# Designing a minibinder for the phosphohistidine phosphatase SixA

The target, SixA from Planctomycetota (possibly a single domain of it): MRLLLIRHARAASSHHLPDAERPLTAEGRSEFERVARVVIDNGVTPGFIFYSPARRTTETASILAAVSGLPAHALDIAPWLALGSGCEEVLPRLAQLPSEVTALVGHEPIMSSLTSMLTGSGRLSFSPGTSACLEFDRKIEVGQGRLLWLLEPR

The starting binder: MTEEEWEEEMDEFMEELEEAFEEFEDFEEALEFAMRFVRNILKLLEDDDDEEFGIYFFSPDGKRLMVIIFGSSGDDGKFPFFKIKLLE

Predicted starting complex, target first:
Amino acid sequence: MRLLLIRHARAASSHHLPDAERPLTAEGRSEFERVARVVIDNGVTPGFIFYSPARRTTETASILAAVSGLPAHALDIAPWLALGSGCEEVLPRLAQLPSEVTALVGHEPIMSSLTSMLTGSGRLSFSPGTSACLEFDRKIEVGQGRLLWLLEPR
Amino acid sequence: MTEEEWEEEMDEFMEELEEAFEEFEDFEEALEFAMRFVRNILKLLEDDDDEEFGIYFFSPDGKRLMVIIFGSSGDDGKFPFFKIKLLE
């Protein structure tokens, strides 16, 4: 079982918009599309995507879904990934995942906190568009994940 | 850079990856991913793109970290650069 933890791609710093309405930049969109294609070509294709209810996470999830060839019903909005959520909101949701490879598209600091907690690894920050691949033998459990890789656009 | 020079640089980089992973017990899946990912993403970069990526791998005991920094730089956009670090 694999879990993809993804921080949304680079988003506009528009001070004229509410935070939840900030779109991806053109650069962020193009950058994430390239990364997603390589990840998929390396055999890590998600069967389901959960995403935070922000525009930037929705747009990031949409790019991933398009590259992965996923239908609309393989994506679901996840309020438990919203900005300000902690691991206590997320962990119960990981008990019954709909796919052998499931992607979560969210924000910092929750993505780095989840990665550290699930694997027992040192802390790695997620720059925008960063993806981490975690592997579990059976169920997703704290401290039982293996960090296969973390890929950061710099 | 010519196509031959690029291929030589990539071969040298792949050799450095293999040597680094030999010191980093039981990392065969990570090596396979890193080799394919670096080769494929560098082919997608445009000549004048200054993009840089970091790949991070932890040892099974969580005490060692391998960091691979790579990208494409410069005027021709086909010159790879990379750096491999093993940390404790």

Every structure and outcome here is a prediction, and none rests on a binding measurement.

## Helix 2 and the start of strand 1

Problem: The starting binder is the running best. What happens when design 1 combines Leu45Val in its helix 2 with Glu52Asp in its strand 1?

Solution: Computed binding goes down sharply, and no reliable bound pose emerges. Leu45 only grazes the target's Arg34, whereas Glu52 holds the target's Arg154 through packing, a salt bridge and a backbone hydrogen bond. This design cannot separate the two edits.

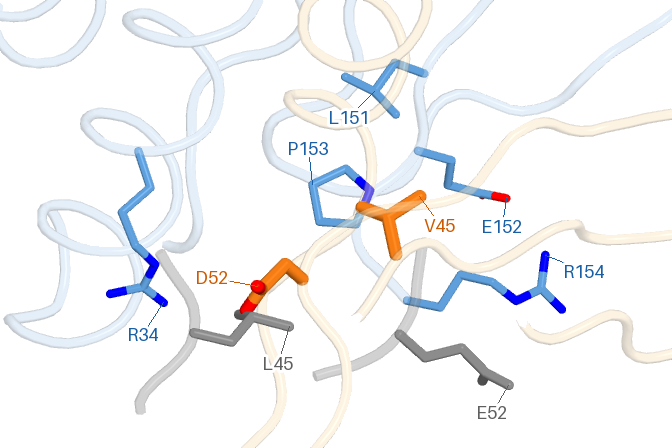
Leu45Val and Glu52Asp laid onto the earlier pose near Arg34 and Arg154, with old side chains gray, new ones orange and target residues blue. The close-ups each come from a single predicted structure, whose polar contacts are dashed; some don't hold up in repeat predictions, and the text doesn't count them.

Problem: How does Glu52Asp do alone, in design 2?

Solution: It is expected to be a much weaker binder, again without a dependable pose. Aspartate keeps the charge but is one carbon shorter, so it may struggle to reach the target's Arg154.

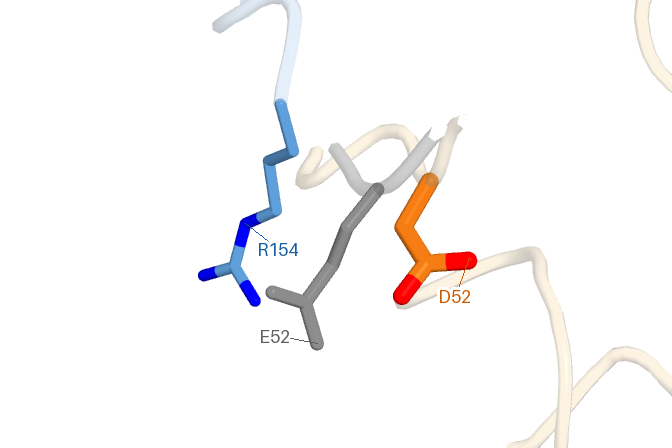
Glu52Asp beside the target's Arg154.

Problem: Design 3 makes Ile55Tyr, midway along the binder's strand 1. What follows?

Solution: The predicted loss is large, and the complex cannot be modelled with confidence. Ile55 rests against the target's Leu151, where a bulky ring with a polar tip probably fits poorly.

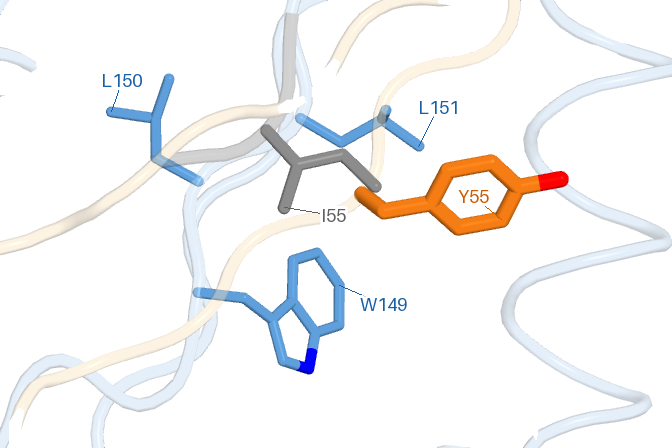
Ile55Tyr laid onto the earlier pose, by the target's Trp149, Leu150 and Leu151.

Problem: What does reversing a charge in helix 2, Glu29Arg, do in design 4?

Solution: It is predicted to diminish binding greatly, leaving the pose uncertain. Glu29 has no lasting target contact in the running best, so contacts do not explain this. Repulsion from the target's nearby Arg146 is one possibility.

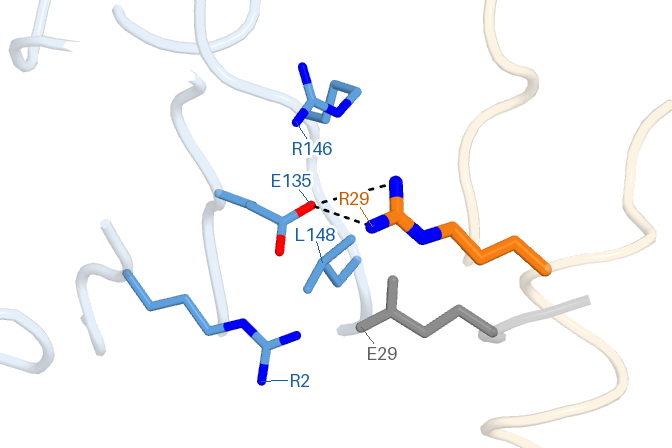
Glu29Arg with the target's Arg2, Glu135, Arg146 and Leu148.

## Side chains along strand 1

Problem: Design 5 edits two rings of the strand, with Phe53Ile and Phe57Tyr. Where does it land?

Solution: It comes out far behind in the prediction, with no trustworthy pose. Phe53 lies against the target's Val35, Leu151 and Pro153, and Phe57 against its Leu148 and Trp149. Either the lost ring or the added hydroxyl could disturb this nonpolar packing.

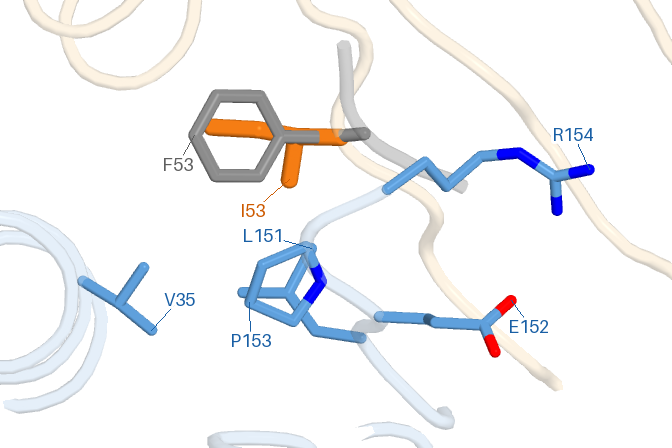
Phe53Ile laid onto the earlier pose, near the target's Val35, Leu151 and Pro153.

Problem: What comes of Phe58Val, further along the strand, in design 6?

Solution: Computed binding falls steeply, and the binder finds no convincing position. Phe58 spreads across the target's Ser121, Gly122, Leu124 and Leu147, a patch that valine is probably too small to cover.

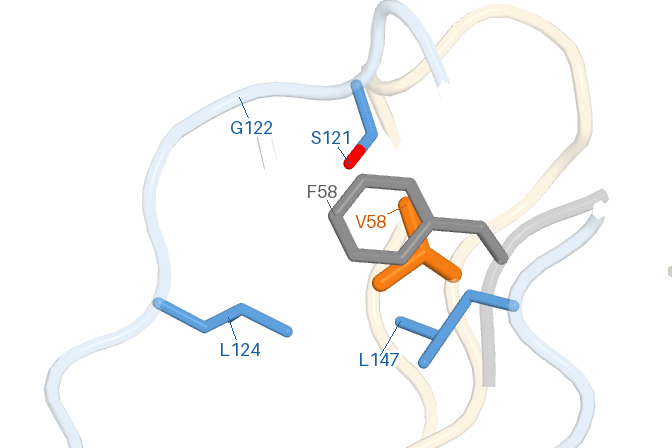
Phe58Val with the target's Ser121, Gly122, Leu124 and Leu147.

Problem: Design 7 carries only Phe53Met. How does a flexible nonpolar chain compare with the ring?

Solution: The result is a large predicted loss, with the pose unresolved. Both replacements tried here remove the ring, which suggests that the surface formed by the target's Val35, Leu151 and Pro153 prefers a broad, rigid partner.

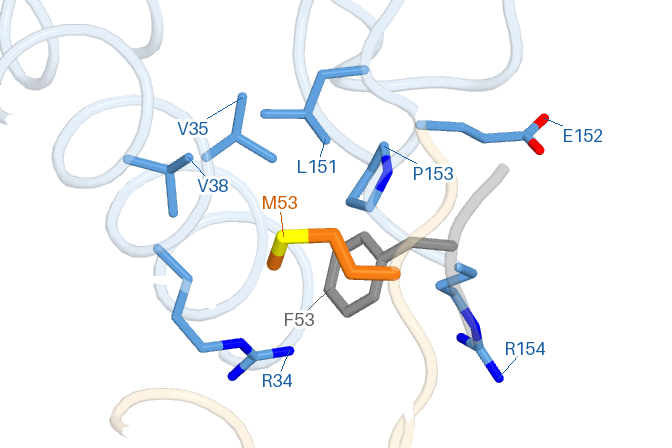
Phe53Met near the target's Val35, Leu151 and Pro153.

Problem: What is the effect of Ile55Leu in design 8?

Solution: It is predicted to boost binding greatly and becomes the running best. Leucine touches the target's Leu151 just as isoleucine does, but packing appears elsewhere: the binder's Phe37, Ile41 and Leu65 now meet the target's Asn42, Leu151 and Leu124, respectively. Moving the branch one carbon outward seems to let the surfaces settle together, without the bulk of tyrosine.

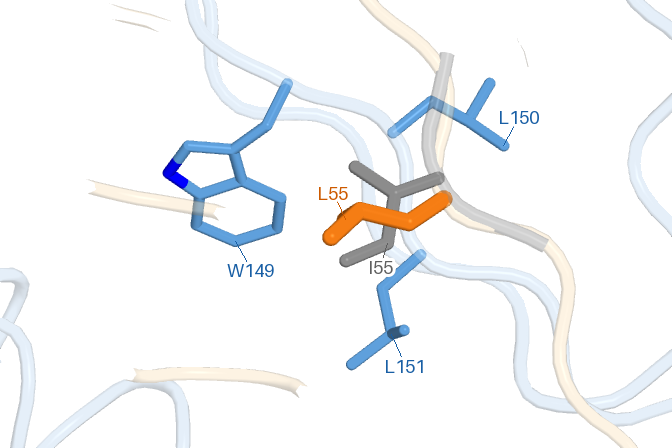
Ile55Leu beside the target's Trp149, Leu150 and Leu151.

## Helix 2 and the two strands

Problem: Design 9 adds Asn40Leu in helix 2 and Asp48Tyr in the following loop. How does it compare with the running best?

Solution: It comes out behind in the prediction. Asn40 packs against the target's Val38, while leucine only brushes Val38, Asp41 and Asn42, a partly polar spot that may not suit it. Tyr48 reaches the target's Arg34, where Asp48 has no stable contact. Neither edit can be blamed alone.

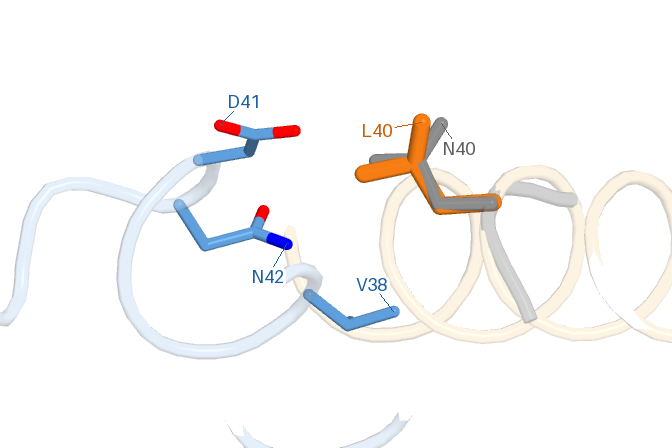
Asn40Leu with the target's Val38, Asp41 and Asn42.

Problem: What do Gly54Ile and Tyr56Phe, both in strand 1, do in design 10?

Solution: Computed binding drops a long way. The backbone hydrogen bonds to the target's Glu152 and Leu150 survive, and Ile54 adds packing against its Arg154. However, Phe56 keeps the target's Leu124 and Leu150 but loses the tyrosine's packing and hydrogen bond with Glu152, and the binder's Leu65 leaves Leu124. Crowding at 54, the missing hydroxyl at 56, or both could be responsible.

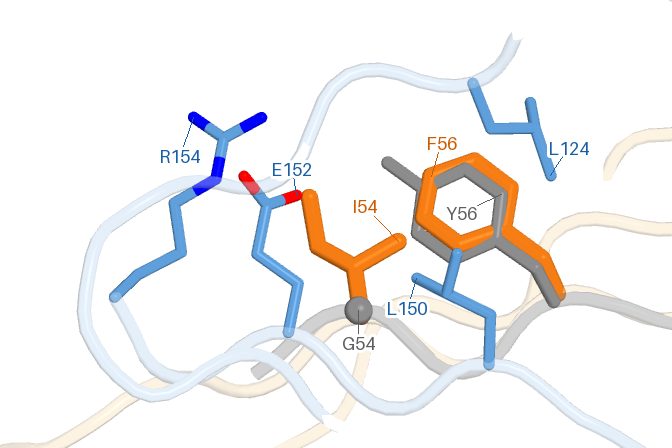
Gly54Ile and Tyr56Phe with the target's Leu124, Leu150, Glu152 and Arg154.

Problem: Design 11 adds a hydroxyl in strand 2, through Phe70Tyr. What is the outcome?

Solution: This is expected to be a far weaker binder, and no credible pose is found. Phe70 sits against the target's Leu151, so the hydroxyl may be forced into nonpolar surroundings without a hydrogen-bond partner.

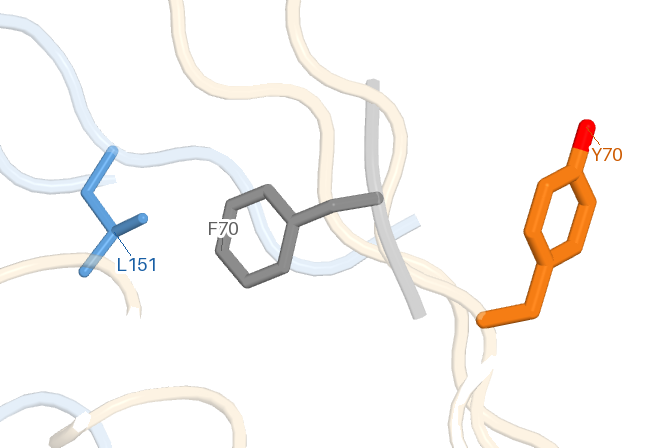
Phe70Tyr laid onto the earlier pose, beside the target's Leu151.

Problem: How does design 12 fare with Asn40Ser in helix 2?

Solution: Computed binding goes up, and this becomes the running best, carrying Leu55 and Ser40. Serine packs against the target's Val38 as asparagine does, so the contacts offer no clear explanation. A small polar side chain may simply fit more easily beside the target's Asp41 and Asn42.

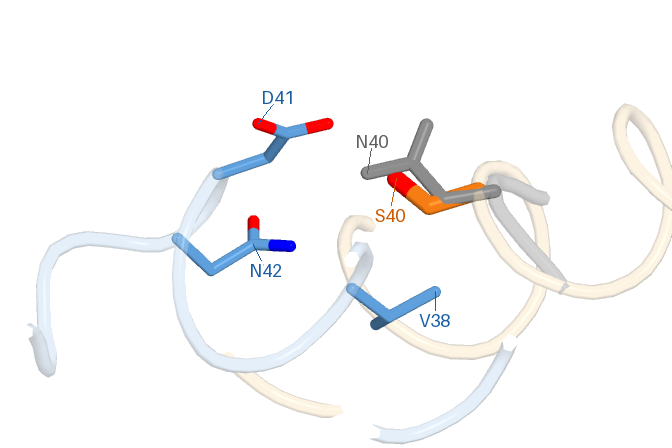
Asn40Ser with the target's Val38, Asp41 and Asn42.

Problem: What does Gly54Asn, alone in strand 1, bring to design 13?

Solution: It brings a large predicted loss. Asn54 keeps the backbone hydrogen bond to the target's Glu152, adds another hydrogen bond to it, and packs against Arg154. The binder's Ser40 also bonds to the target's Asn42, and its Glu51 packs on Arg34. Yet its Ile41 and Ile69 lose their packing on the target's Leu151 and Arg154. As with isoleucine, a side chain here seems to displace neighbours, so extra contacts need not mean a better fit.

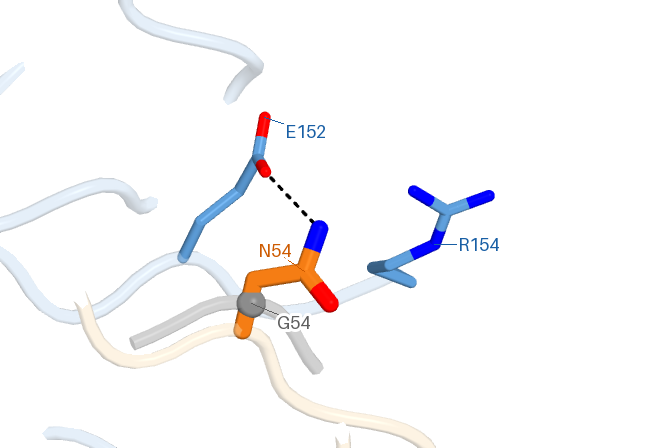
Gly54Asn with the target's Glu152 and Arg154.

## The loop and the face of helix 2

Problem: Design 14 pairs Glu51Phe, in the loop before strand 1, with Glu52Asp. What results?

Solution: The pair is predicted to diminish binding. Phe51 escapes the like charge of the target's Glu31 but trades a salt bridge with Arg34 for packing. Asp52 retains its backbone bond and packing with the target's Arg154 but loses the salt bridge, consistent with a shorter reach. The binder's Ile41 also slips off the target's Leu151. Each edit's share is unknown.

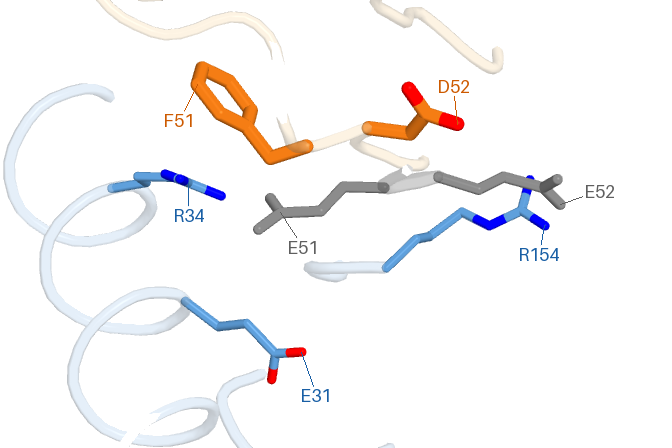
Glu51Phe and Glu52Asp with the target's Glu31, Arg34 and Arg154.

Problem: Where do Phe37Gln in helix 2 and Phe57Val in strand 1 leave design 15?

Solution: It trails far behind in the prediction. Phe37 spans the target's Val38, Asn42, Trp149 and Leu151, while glutamine meets only Asn42, albeit with a hydrogen bond. Val57 gives up the target's Trp149 and hardly reaches Leu148. Lost nonpolar packing is the likely cause, though the edits are not tested separately.

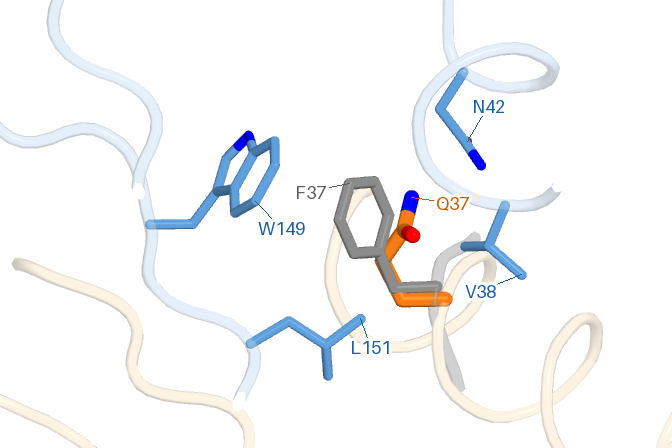
Phe37Gln with the target's Val38, Asn42, Trp149 and Leu151.

Problem: What happens in design 16, with Phe33Ile in helix 2 and Asp48Glu in the loop?

Solution: There is a predicted gain, and both edits join the running best. Ile33 preserves the packing on the target's Trp149, so a ring appears unnecessary here. The longer Glu48 just reaches the target's Arg34, and the binder's Phe58 regains contact with the target's Gly122. Neither edit can take sole credit.

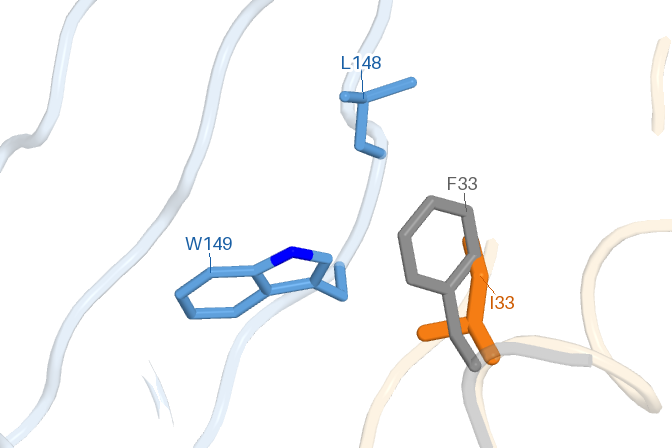
Phe33Ile beside the target's Leu148 and Trp149.

## The whole interface

Design 16 is the best overall. With Phe33Ile, Asn40Ser, Asp48Glu and Ile55Leu, it is expected to be a much stronger binder than the start, and its interface is modelled with confidence.

Its sequence: MTEEEWEEEMDEFMEELEEAFEEFEDFEEALEIAMRFVRSILKLLEDEDDEEFGLYFFSPDGKRLMVIIFGSSGDDGKFPFFKIKLLE

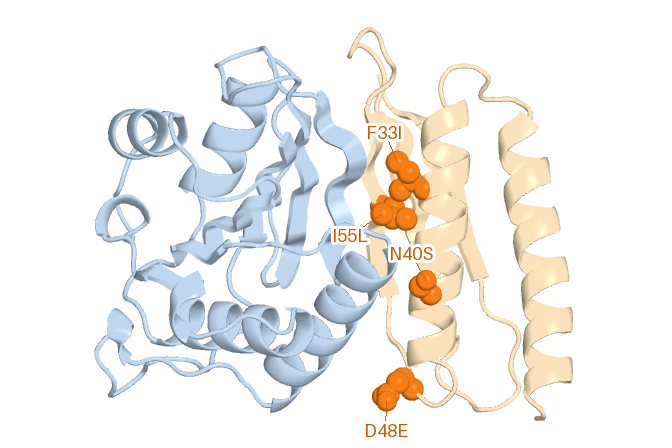
The final complex, with the target pale blue, the binder pale orange and side chains that differ from the start as orange spheres.

The predictions favor a binder strand that pairs, through the backbone of positions 52, 54 and 56, with the target's Arg154, Glu152 and Leu150. Along it they favor glutamate at 52 for the salt bridge, glycine at 54, leucine at 55 against the target's Leu151, and phenylalanine at 53 and 58. In strand 2, they favor Phe70 over tyrosine. The binder's Glu51, Tyr56, Phe57 and Phe37 also look worth keeping, though each is changed only alongside another edit.

In helix 2, the predictions favor nonpolar Ile33, Phe37 and Ile41 over the target's Trp149, Leu151 and Val38. They also favor a small polar Ser40 and an acidic Glu29, which in the final model form a hydrogen bond with the target's Asn42 and a salt bridge with its Arg146, respectively. They disfavor a side chain at 54, a shorter acid at 52, a positive charge at 29, tyrosine at 55 or 70, and removing the ring at 53 or 58.